# Fitting an antibody to a Nocardiopsis DUF3291 protein

A surface that mixes charged and oily side chains poses a chemical problem: a binder must cover the hydrophobic patches without stranding nearby charges away from water or a partner. The site on this DUF3291 domain-containing protein from Nocardiopsis is such a surface, and the binder is an antibody Fv.

Target sequence: MSTLLRRRSSSDHSRPAQNRFRAERPSRAAGPVLVEYRVITGEPAHLKVLARALRERIEDHMGHLGEVHFRHEEDRIRWVHLWHDATDLRSFVERTHDDLLAYRRESGTFPTVERTLWWSTAGTETTLDEAAGRAVHLREHGPRPHAFTLASPVPA

Starting design: VH: QVQLVQSGAEVKKPGASVKVSCKASGYIFTNYNINWVRQAPGQGLEWIGVIQIKKDKPWLDQKFKDRVTITVDKSTSTAYMELSSLRSEDTAVYYCARANPRYDALHYWGQGTLVTVSS VL: EIVLTQSPATLSLSPGERATLSCRASESLLLDELVFLNWFQQKPGQPPKLLIHAASYLESGVPSRFSGSGSGTDFTLTISSLEPEDFAVYFCQQSVSYPYTFGGGTKVEIK

This is the structural model for those sequences.
């Protein structure tokens, strides 16, 4: 089944109606959702291929609740996605390991991958500046409820 | 059964070249990478480089980039490593090894080829 | 390039004793939950034999007395009770980035 709802926001009215209709925050997210901020840095041509693969794999992935932001700069991808819980996110991460290996086979090295997680009842309103601030906090203080990792998860 | 069989020992003079072969059997040759590793007598292991067989694309450690050529012959399932401008410190056992795709762990190794460089 | 430092260089033990071998990496070997640290055993006149991949996964046919653990930059190979065939040199190797590198080795020798 497709197509999780990513996106939205009336502030983004310049885009065509590409948003998939996902059962959103009301029924599936009675409590908080897991917000994922991910930054991937690498060689532009290989990064473009990786980004396409990741976006194809996330389509209809169980527990993916939507994409709030996606920004692809030449050597860097930044995204903010919403997840039901850490188990579903971990399943996606495991599903995409072969795409990272393909990147290394083509370029000779892995991209840099950073991931910052937190629970939020307002996940759809996350800005990239807020997400970057949480990533800095995680880097400076280690895993805390404000910002944590899959390796050191914090319960909702 | 996966097998990597290397060419026999070589004795060379400084300044010469040597070409070591590694014939693979028991698997689909183009589906896996071949790495080259050497070990000087009494010393540790030193990675030389790798070749992606399917794309005929090598990657070499910078210290070898000017002297090593890694090639393949897909029709005979054979990889080659040629080292030129030999010096006495190139005396070592040279290994080929097949990496498994997921972690690039070097699961299968050739028997090794001793290359001795002496004047 | 990533430097792997193994300690001790030599470990002199008797059969039946526990061996603990250390490998430390100059950079993290962790990428997106994957760990790229492998362990090899080498006996004289033989090529290296892969024992463990991804820090902790034993290769087929490797006895359960061998185990690996570690995170990021610090890794350990443990042999719970040494058998006569375990006296050998052990190498760690990283496969996260080219050039791949090996540790200097730990020789486990009979006391």
């Amino acid at each position: 089944m497709s197509t999780l709802l990513r996106r939205r926001s009336s502030s983004d009215h310049s885009r065509p109606a590409q948003n998939r209709f996902r059962a959103e925050r009301p029924s599936r997210a009675a409590g908080p959702v897991l917000v994922e901020y991910r930054v991937i840095t690498g060689e532009p041509a290989h990064l473009k291929v990786l980004a396409r693969a990741l976006r194809e794999r996330i389509e209809d992935h169980m527990g993916h609740l939507g994409e709030v932001h996606f920004r692809h700069e030449e050597d860097r991808i930044r995204w903010v996605h919403l997840w039901h819980d850490a188990t579903d996110l971990r399943s996606f991460v495991e599903r995409t390991h072969d795409d990272l290996l393909a990147y290394r086979r083509e370029s000779g090295t892995f991209p840099t991958v950073e991931r910052t997680l937190w629970w939020s009842t307002a996940g759809t309103e996350t800005t990239l500046d807020e997400a970057a601030g949480r990533a800095v906090h995680l880097r400076e203080h280690g895993p805390r409820p404000h910002a944590f990792t899959l390796a050191s998860p914090v319960p909702a | 059964q996966v097998q990597l069989v290397q060419s026999g020992a070589e004795v060379k003079k400084p300044g010469a070249s040597v070409k070591v072969s590694c014939k693979a059997s028991g698997y689909i040759f183009t589906n896996y990478n071949i790495n080259w590793v050497r070990q000087a007598p009494g010393q540790g292991l030193e990675w030389i480089g790798v070749i992606q067989i399917k794309k005929d694309k090598p990657w070499l450690d910078q210290k070898f980039k000017d002297r090593v050529t890694i090639t393949v012959d897909k029709s005979t399932s054979t990889a080659y490593m040629e080292l030129s401008s030999l010096r006495s410190e190139d005396t070592a056992v040279y290994y080929c090894a097949r990496a498994n795709p997921r972690y690039d762990a070097l699961h299968y190794w050739g028997q090794g080829t001793l290359v001795t460089v002496s004047s | 390039e990533i430097v792997l430092t193994q300690s001790p260089a030599t470990l002199s033990l008797s059969p039946g004793e526990r061996a603990t071998l250390s490998c430390r990496a100059s950079e993290s070997l962790l990428l997106d939950e994957l760990v790229f640290l492998n362990w090899f055993q080498q006996k004289p006149g033989q090529p290296p034999k892969l024992l463990i991949h991804a820090a902790s996964y034993l290769e087929s046919g490797v006895p359960s007395r061998f185990s690996g653990s570690g995170s990021g930059t610090d890794f350990t190979l443990t042999i719970s009770s040494l058998e006569p065939e375990d006296f050998a040199v052990y190498f760690c190797q990283q496969s996260v980035s080219y050039p791949y590198t090996f540790g200097g080795g730990t020789k486990v020798e009979i006391k």

All structures and binding outcomes here are computer predictions, not measurements. H: and L: mark the binder's heavy and light chains, and unprefixed residues belong to the target. Numbering is sequential along each chain. Each design modifies the best so far, called the working design.

## Design 1: H:D104G, L:L34F, L:F36L, L:Y100W

This variant is predicted to keep about the starting affinity, and its swaps are not carried forward. H:Gly104 gives up a salt bridge to Arg104, L:Trp100 replaces a hydrogen bond to that arginine with packing, and L:Leu36 loses Leu101. Gains may offset this: L:Phe34 extends beyond His97 to Val93 and Glu94, while H:Arg102 pairs with Glu94.

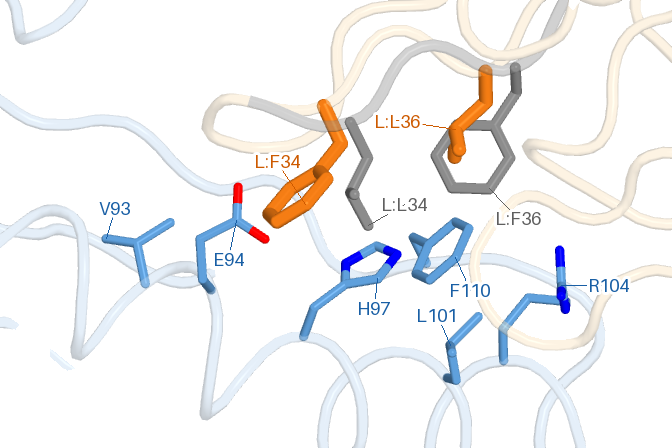
L:L34F and L:F36L near Val93, His97, Leu101 and Phe110, with old side chains gray, new ones orange and target residues blue. The close-ups each come from a single predicted structure, whose polar contacts are dashed; a bond that most other predictions lack is treated as absent in the text.

## Design 2: H:P101L, H:Y103F, L:S95T, L:Y98T

Set against the working design, this variant has inferior predicted binding and is dropped. Originally, the L:Ser95 backbone hydrogen-bonds to Arg104, L:Tyr98 rests on Gly108, and both heavy-chain residues only graze the target. The variant cannot be placed reliably, so contacts offer no explanation.

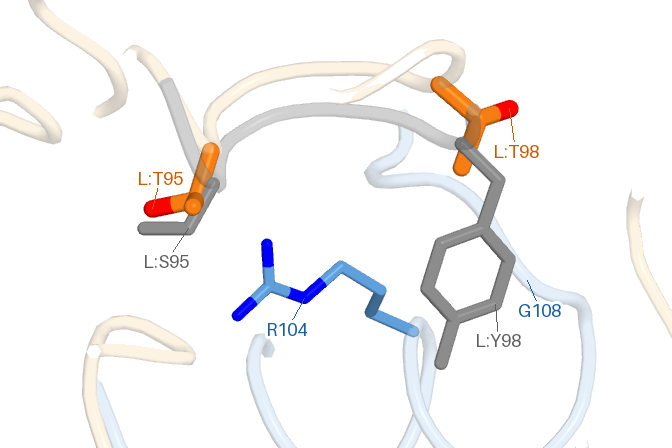
L:S95T and L:Y98T beside Arg104 and Gly108.

## Design 3: H:D104E, L:S97E

With H:D104E and L:S97E, modelled binding deteriorates, so neither stays. The first lengthens the acid paired with Arg104, and the second adds charge where serine brushes Thr109. No dependable structure emerges, leaving the cause open.

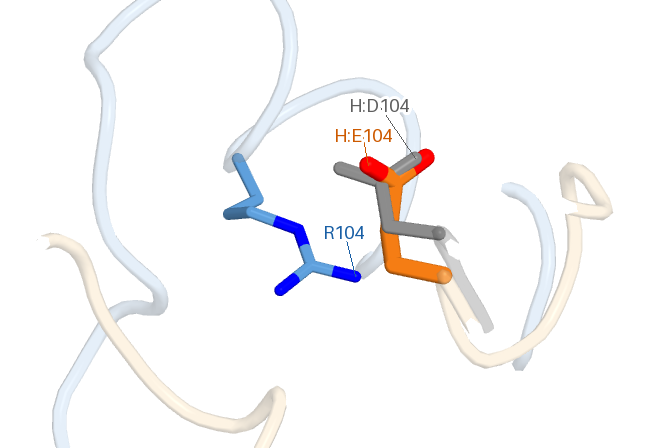
H:D104E beside Arg104.

## Design 4: H:Y103F, L:F36K

The H:Y103F, L:F36K variant is expected to bind far less tightly and is discarded. Its placement is uncertain, but the original L:Phe36 lies against Leu101 and Phe110, whereas H:Tyr103 hardly meets Arg104. Burying lysine's charge among oily residues is a plausible cost, though neither swap is tested alone.

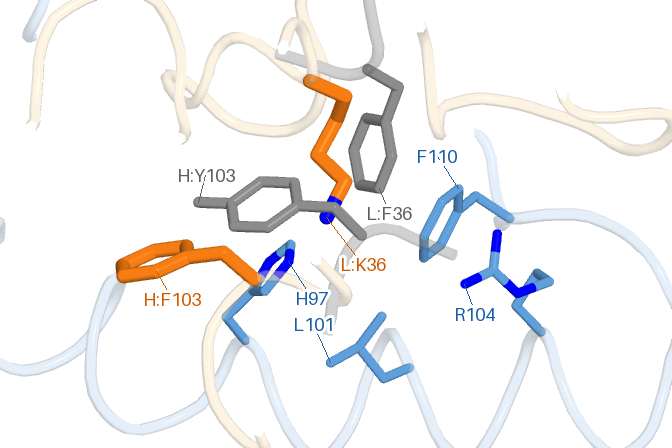
L:F36K and H:Y103F with His97, Leu101, Arg104 and Phe110.

## Design 5: H:Q52N, L:L31Y, L:D32E, L:Y100F

According to the structural model, these swaps greatly increase binding, and this becomes the working design. Where leucine touched Phe110 and Val113, L:Tyr31 covers Leu100, Phe110 and Pro111 and hydrogen-bonds to the Pro111 backbone. A ring with a polar tip seems suited to an oily patch bordered by exposed backbone.

L:Glu32 retains the salt bridge to Arg115 but loses that to Arg38. H:Asn52 preserves the hydrogen bond to the Arg105 backbone. L:Phe100 trades its hydrogen bond to Arg104 for packing, while the L:Val96 backbone gains one to that arginine. The credit belongs to the whole set.

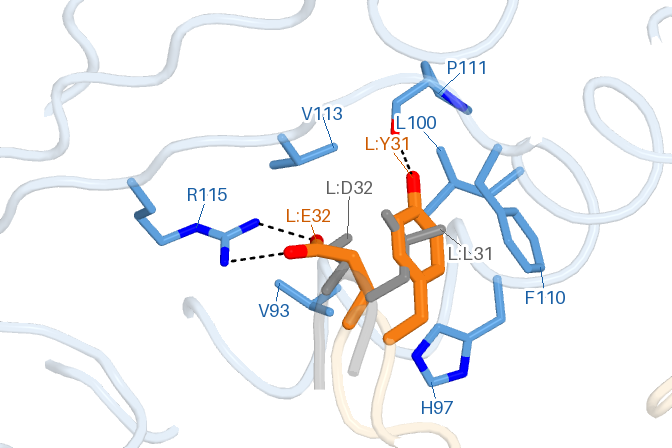
L:D32E and L:L31Y among His97, Leu100, Phe110, Pro111, Val113 and Arg115.

## Design 6: H:R102Y, L:L34T

Applied to the new working design, H:R102Y and L:L34T yield a far looser predicted binder and are rejected. Beforehand, H:Arg102 forms a salt bridge with Asp98 and lies on Leu101, while L:Leu34 contacts His97. Losing charge and hydrophobic surface could matter, but there is no trustworthy new structure to confirm it.

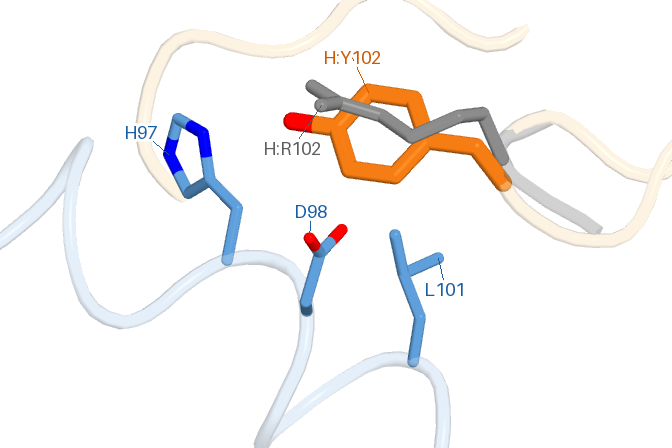
H:R102Y laid onto the earlier design's pose, near His97, Asp98 and Leu101.

## Design 7: H:R102I, L:Y31V, L:E32Q, L:V96Y

This variant is predicted to lose affinity, so the working design stands. H:Ile102 cannot pair with Asp98, L:Val31 keeps only Phe110, and L:Gln32 reduces the Arg115 salt bridge to a hydrogen bond. New packing of L:Tyr96 against Phe110 and new salt bridges elsewhere apparently fail to compensate.

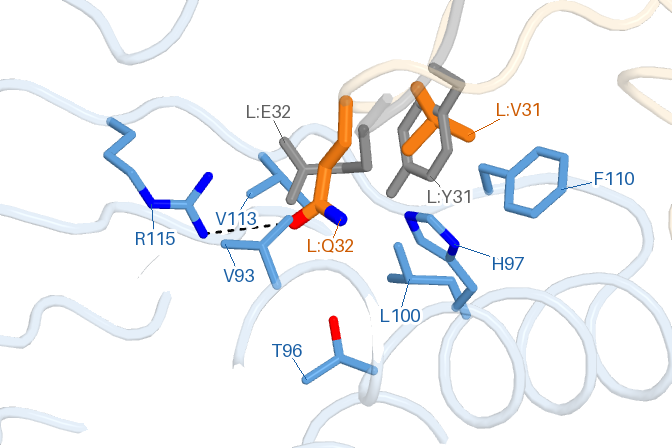
L:E32Q and L:Y31V near Val93, Leu100, Phe110, Val113 and Arg115.

## Design 8: H:K55H, H:W59N, L:L34V, L:Y98H

Compared with the working design, this variant's computed binding is inferior, and it is set aside. H:His55 replaces a salt bridge to Glu106 with a hydrogen bond, and H:Asn59 largely uncovers Ser107 and Gly108. L:Val34 still meets His97, while L:His98 exchanges packing on Gly108 for a bond to its backbone. The lost charge pair and broad tryptophan surface may both contribute.

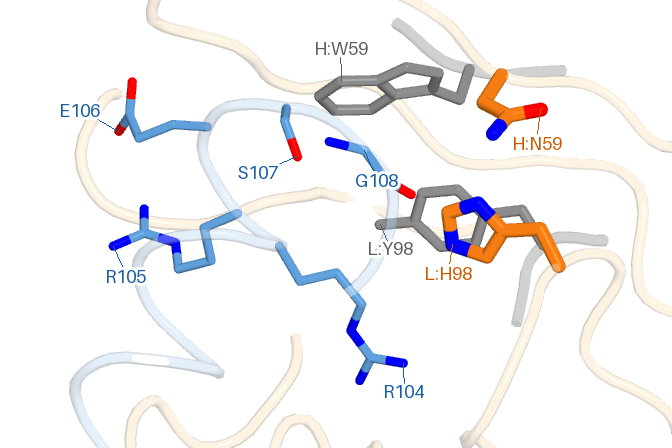
H:W59N and L:Y98H along the stretch from Arg104 to Gly108.

## Design 9: H:N33M, L:E33L

With H:N33M and L:E33L, predicted binding improves, and both join the working design. Each replaces a polar residue that only skims the target. H:Met33 now lies against Arg105, and L:Leu33 settles against Arg90, Val93 and Leu150. Arginine has a hydrocarbon stem beneath its charged tip, which may explain why nonpolar neighbours suit it. Each swap's share is unknown.

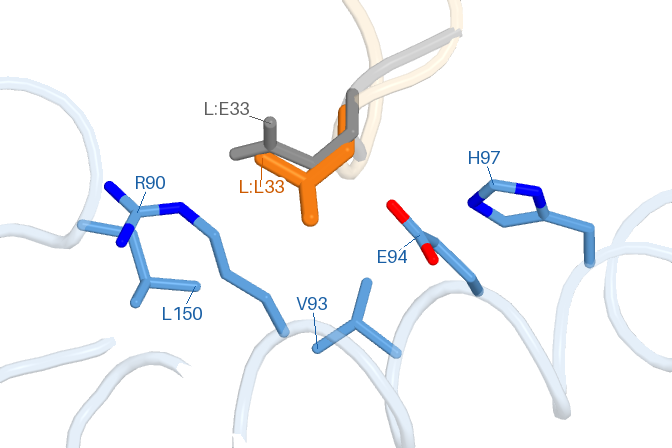
L:E33L among Arg90, Val93, Glu94, His97 and Leu150.

## Design 10: H:P101G, L:F100E

In the model, the H:P101G, L:F100E variant may well bind as tightly as the working design, which stays unchanged. L:Glu100 loses the ring's contact with Arg104. In possible compensation, the H:Gly101 backbone hydrogen-bonds to Arg105, which proline scarcely reached, and H:Asp104 gains a salt bridge there.

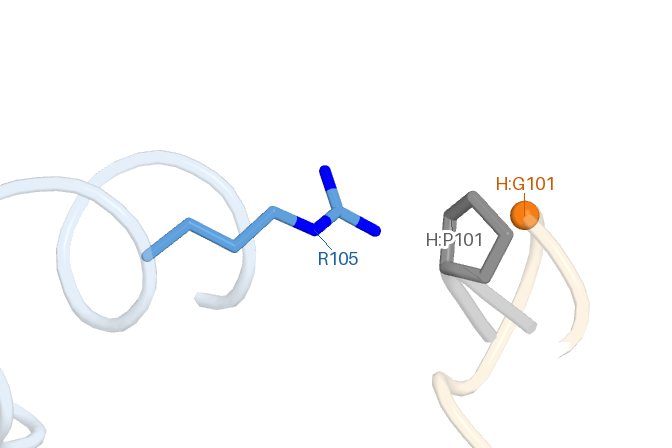
H:P101G beside Arg105.

## Design 11: H:K55R, L:L33I, L:F36M, L:S95A

The model indicates that these swaps decrease binding, so none is kept. H:Arg55 adds a salt bridge to Glu106, L:Ile33 adds contact with Glu94, and L:Ala95 keeps its backbone bond to Arg104. However, L:Met36 leaves Leu101 for His97, and the L:Glu32 backbone loses its hydrogen bond to His97. These losses may outweigh the gains.

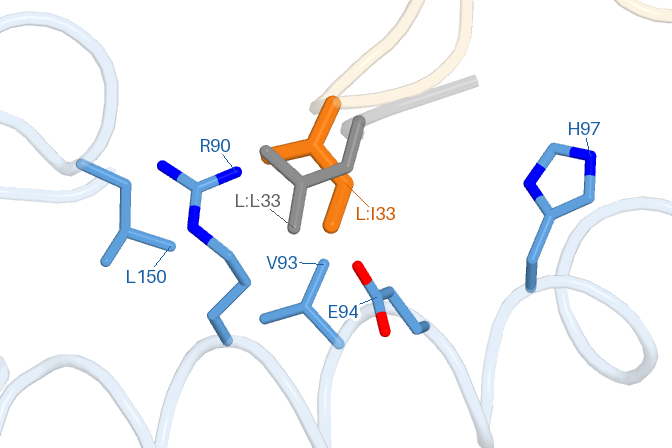
L:L33I near Arg90, Val93, Glu94, His97 and Leu150.

## Design 12: H:P101Q, H:D104W, L:Y31W, L:S97E

Applied together, these swaps yield a looser predicted binder and are dropped. L:Trp31 preserves tyrosine's contacts, the H:Gln101 backbone gains a bond to Arg105, and L:Glu97 remains peripheral. H:Trp104 exchanges the Arg104 salt bridge for packing on Leu101, Arg104 and Arg105, while some packing on Glu106 and Leu100 disappears elsewhere. Covering arginines without a countercharge may be costly.

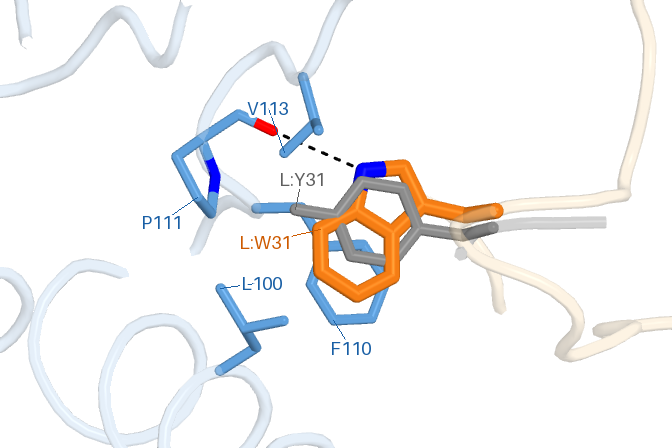
L:Y31W with Leu100, Phe110, Pro111 and Val113.

## Design 13: L:S95E, L:V96L

The L:S95E, L:V96L variant is expected to keep roughly the working design's affinity and is not adopted. Both positions still bond to Arg104 through their backbones, which may explain their tolerance. L:Leu96 reaches Phe110 and H:Asp104 pairs with Arg105, without evident benefit.

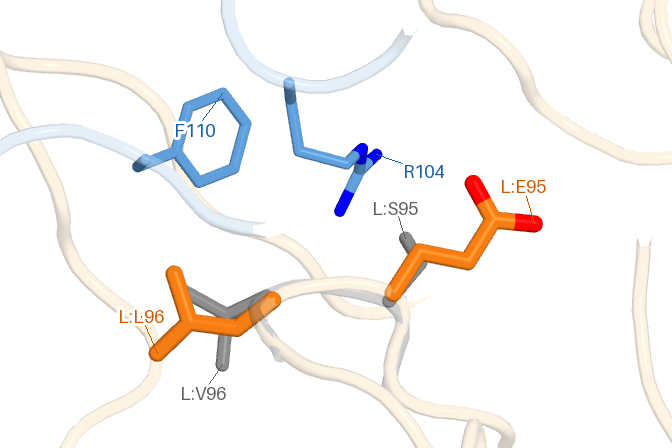
L:V96L and L:S95E beside Arg104 and Phe110.

## Design 14: H:D104L, L:L33V

Set against the working design, the H:D104L, L:L33V variant has far inferior predicted binding and is rejected. H:Leu104 touches Leu101 and Arg104 but cannot form aspartate's salt bridge. L:Val33 retains leucine's partners and adds Glu94, yet L:Glu32 loses its His97 bond and Leu100 contact, and L:Phe36 loses Leu101. An unpaired charge, a shifted light-chain loop, or both could be responsible.

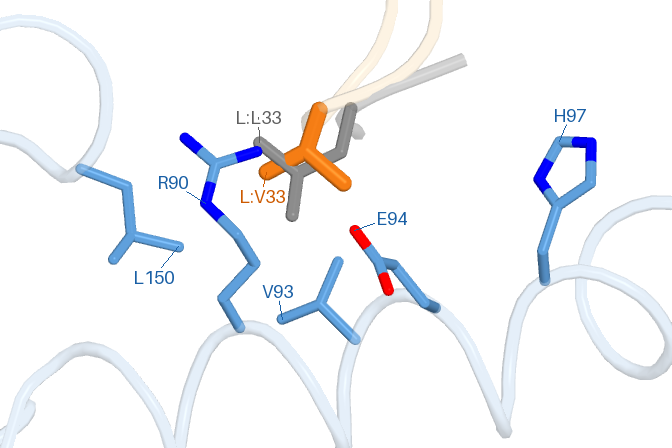
L:L33V among Arg90, Val93, Glu94, His97 and Leu150.

## The resulting binder

Design 9 is the overall best, with predicted binding far better than the start. It carries H:N33M, H:Q52N, L:L31Y, L:D32E, L:E33L and L:Y100F, and its interface is modelled with confidence.

Final design: VH: QVQLVQSGAEVKKPGASVKVSCKASGYIFTNYMINWVRQAPGQGLEWIGVINIKKDKPWLDQKFKDRVTITVDKSTSTAYMELSSLRSEDTAVYYCARANPRYDALHYWGQGTLVTVSS VL: EIVLTQSPATLSLSPGERATLSCRASESLLYELLVFLNWFQQKPGQPPKLLIHAASYLESGVPSRFSGSGSGTDFTLTISSLEPEDFAVYFCQQSVSYPFTFGGGTKVEIK

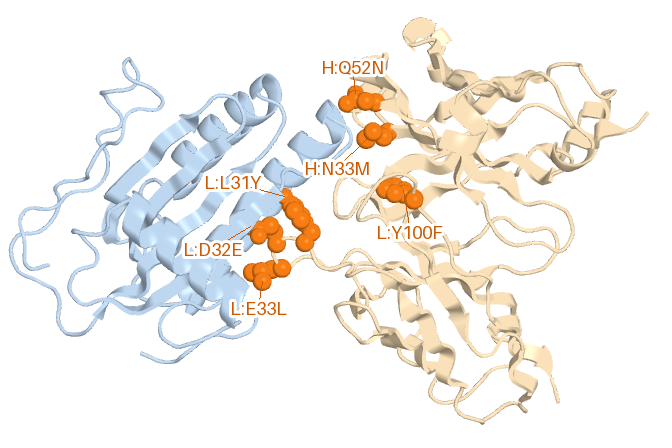
The whole final complex, with the target pale blue, the binder pale orange and side chains that differ from the start as orange spheres.

## What this target wants

Because swaps come in groups, these preferences are inferences. In the first light-chain binding loop, the predictions favor a hydrogen-bonding aromatic at L:31 for Phe110 and Pro111, an acid at L:32 for Arg115, leucine at L:33 for Val93 and Leu150, and hydrophobic residues at L:34 and L:36.

Around Arg104 and Arg105, they favor packing from H:Met33, H:Trp59, L:Tyr98 and L:Phe100, combined with polar contacts from H:Asn52, H:Asp104 and the L:95 and L:96 backbones. L:100 appears tolerant of quite different side chains.

Designs fare worse when they put lysine at L:36, shrink L:Tyr31 or H:Trp59, or replace H:Arg102, although that arginine has no steady contact in the final model. Also avoid beta-branched residues at L:33, which accompany loss of the neighbouring backbone bond to His97, and larger residues at H:104, where glycine is tolerated but glutamate, leucine and tryptophan all appear in weaker predicted binders.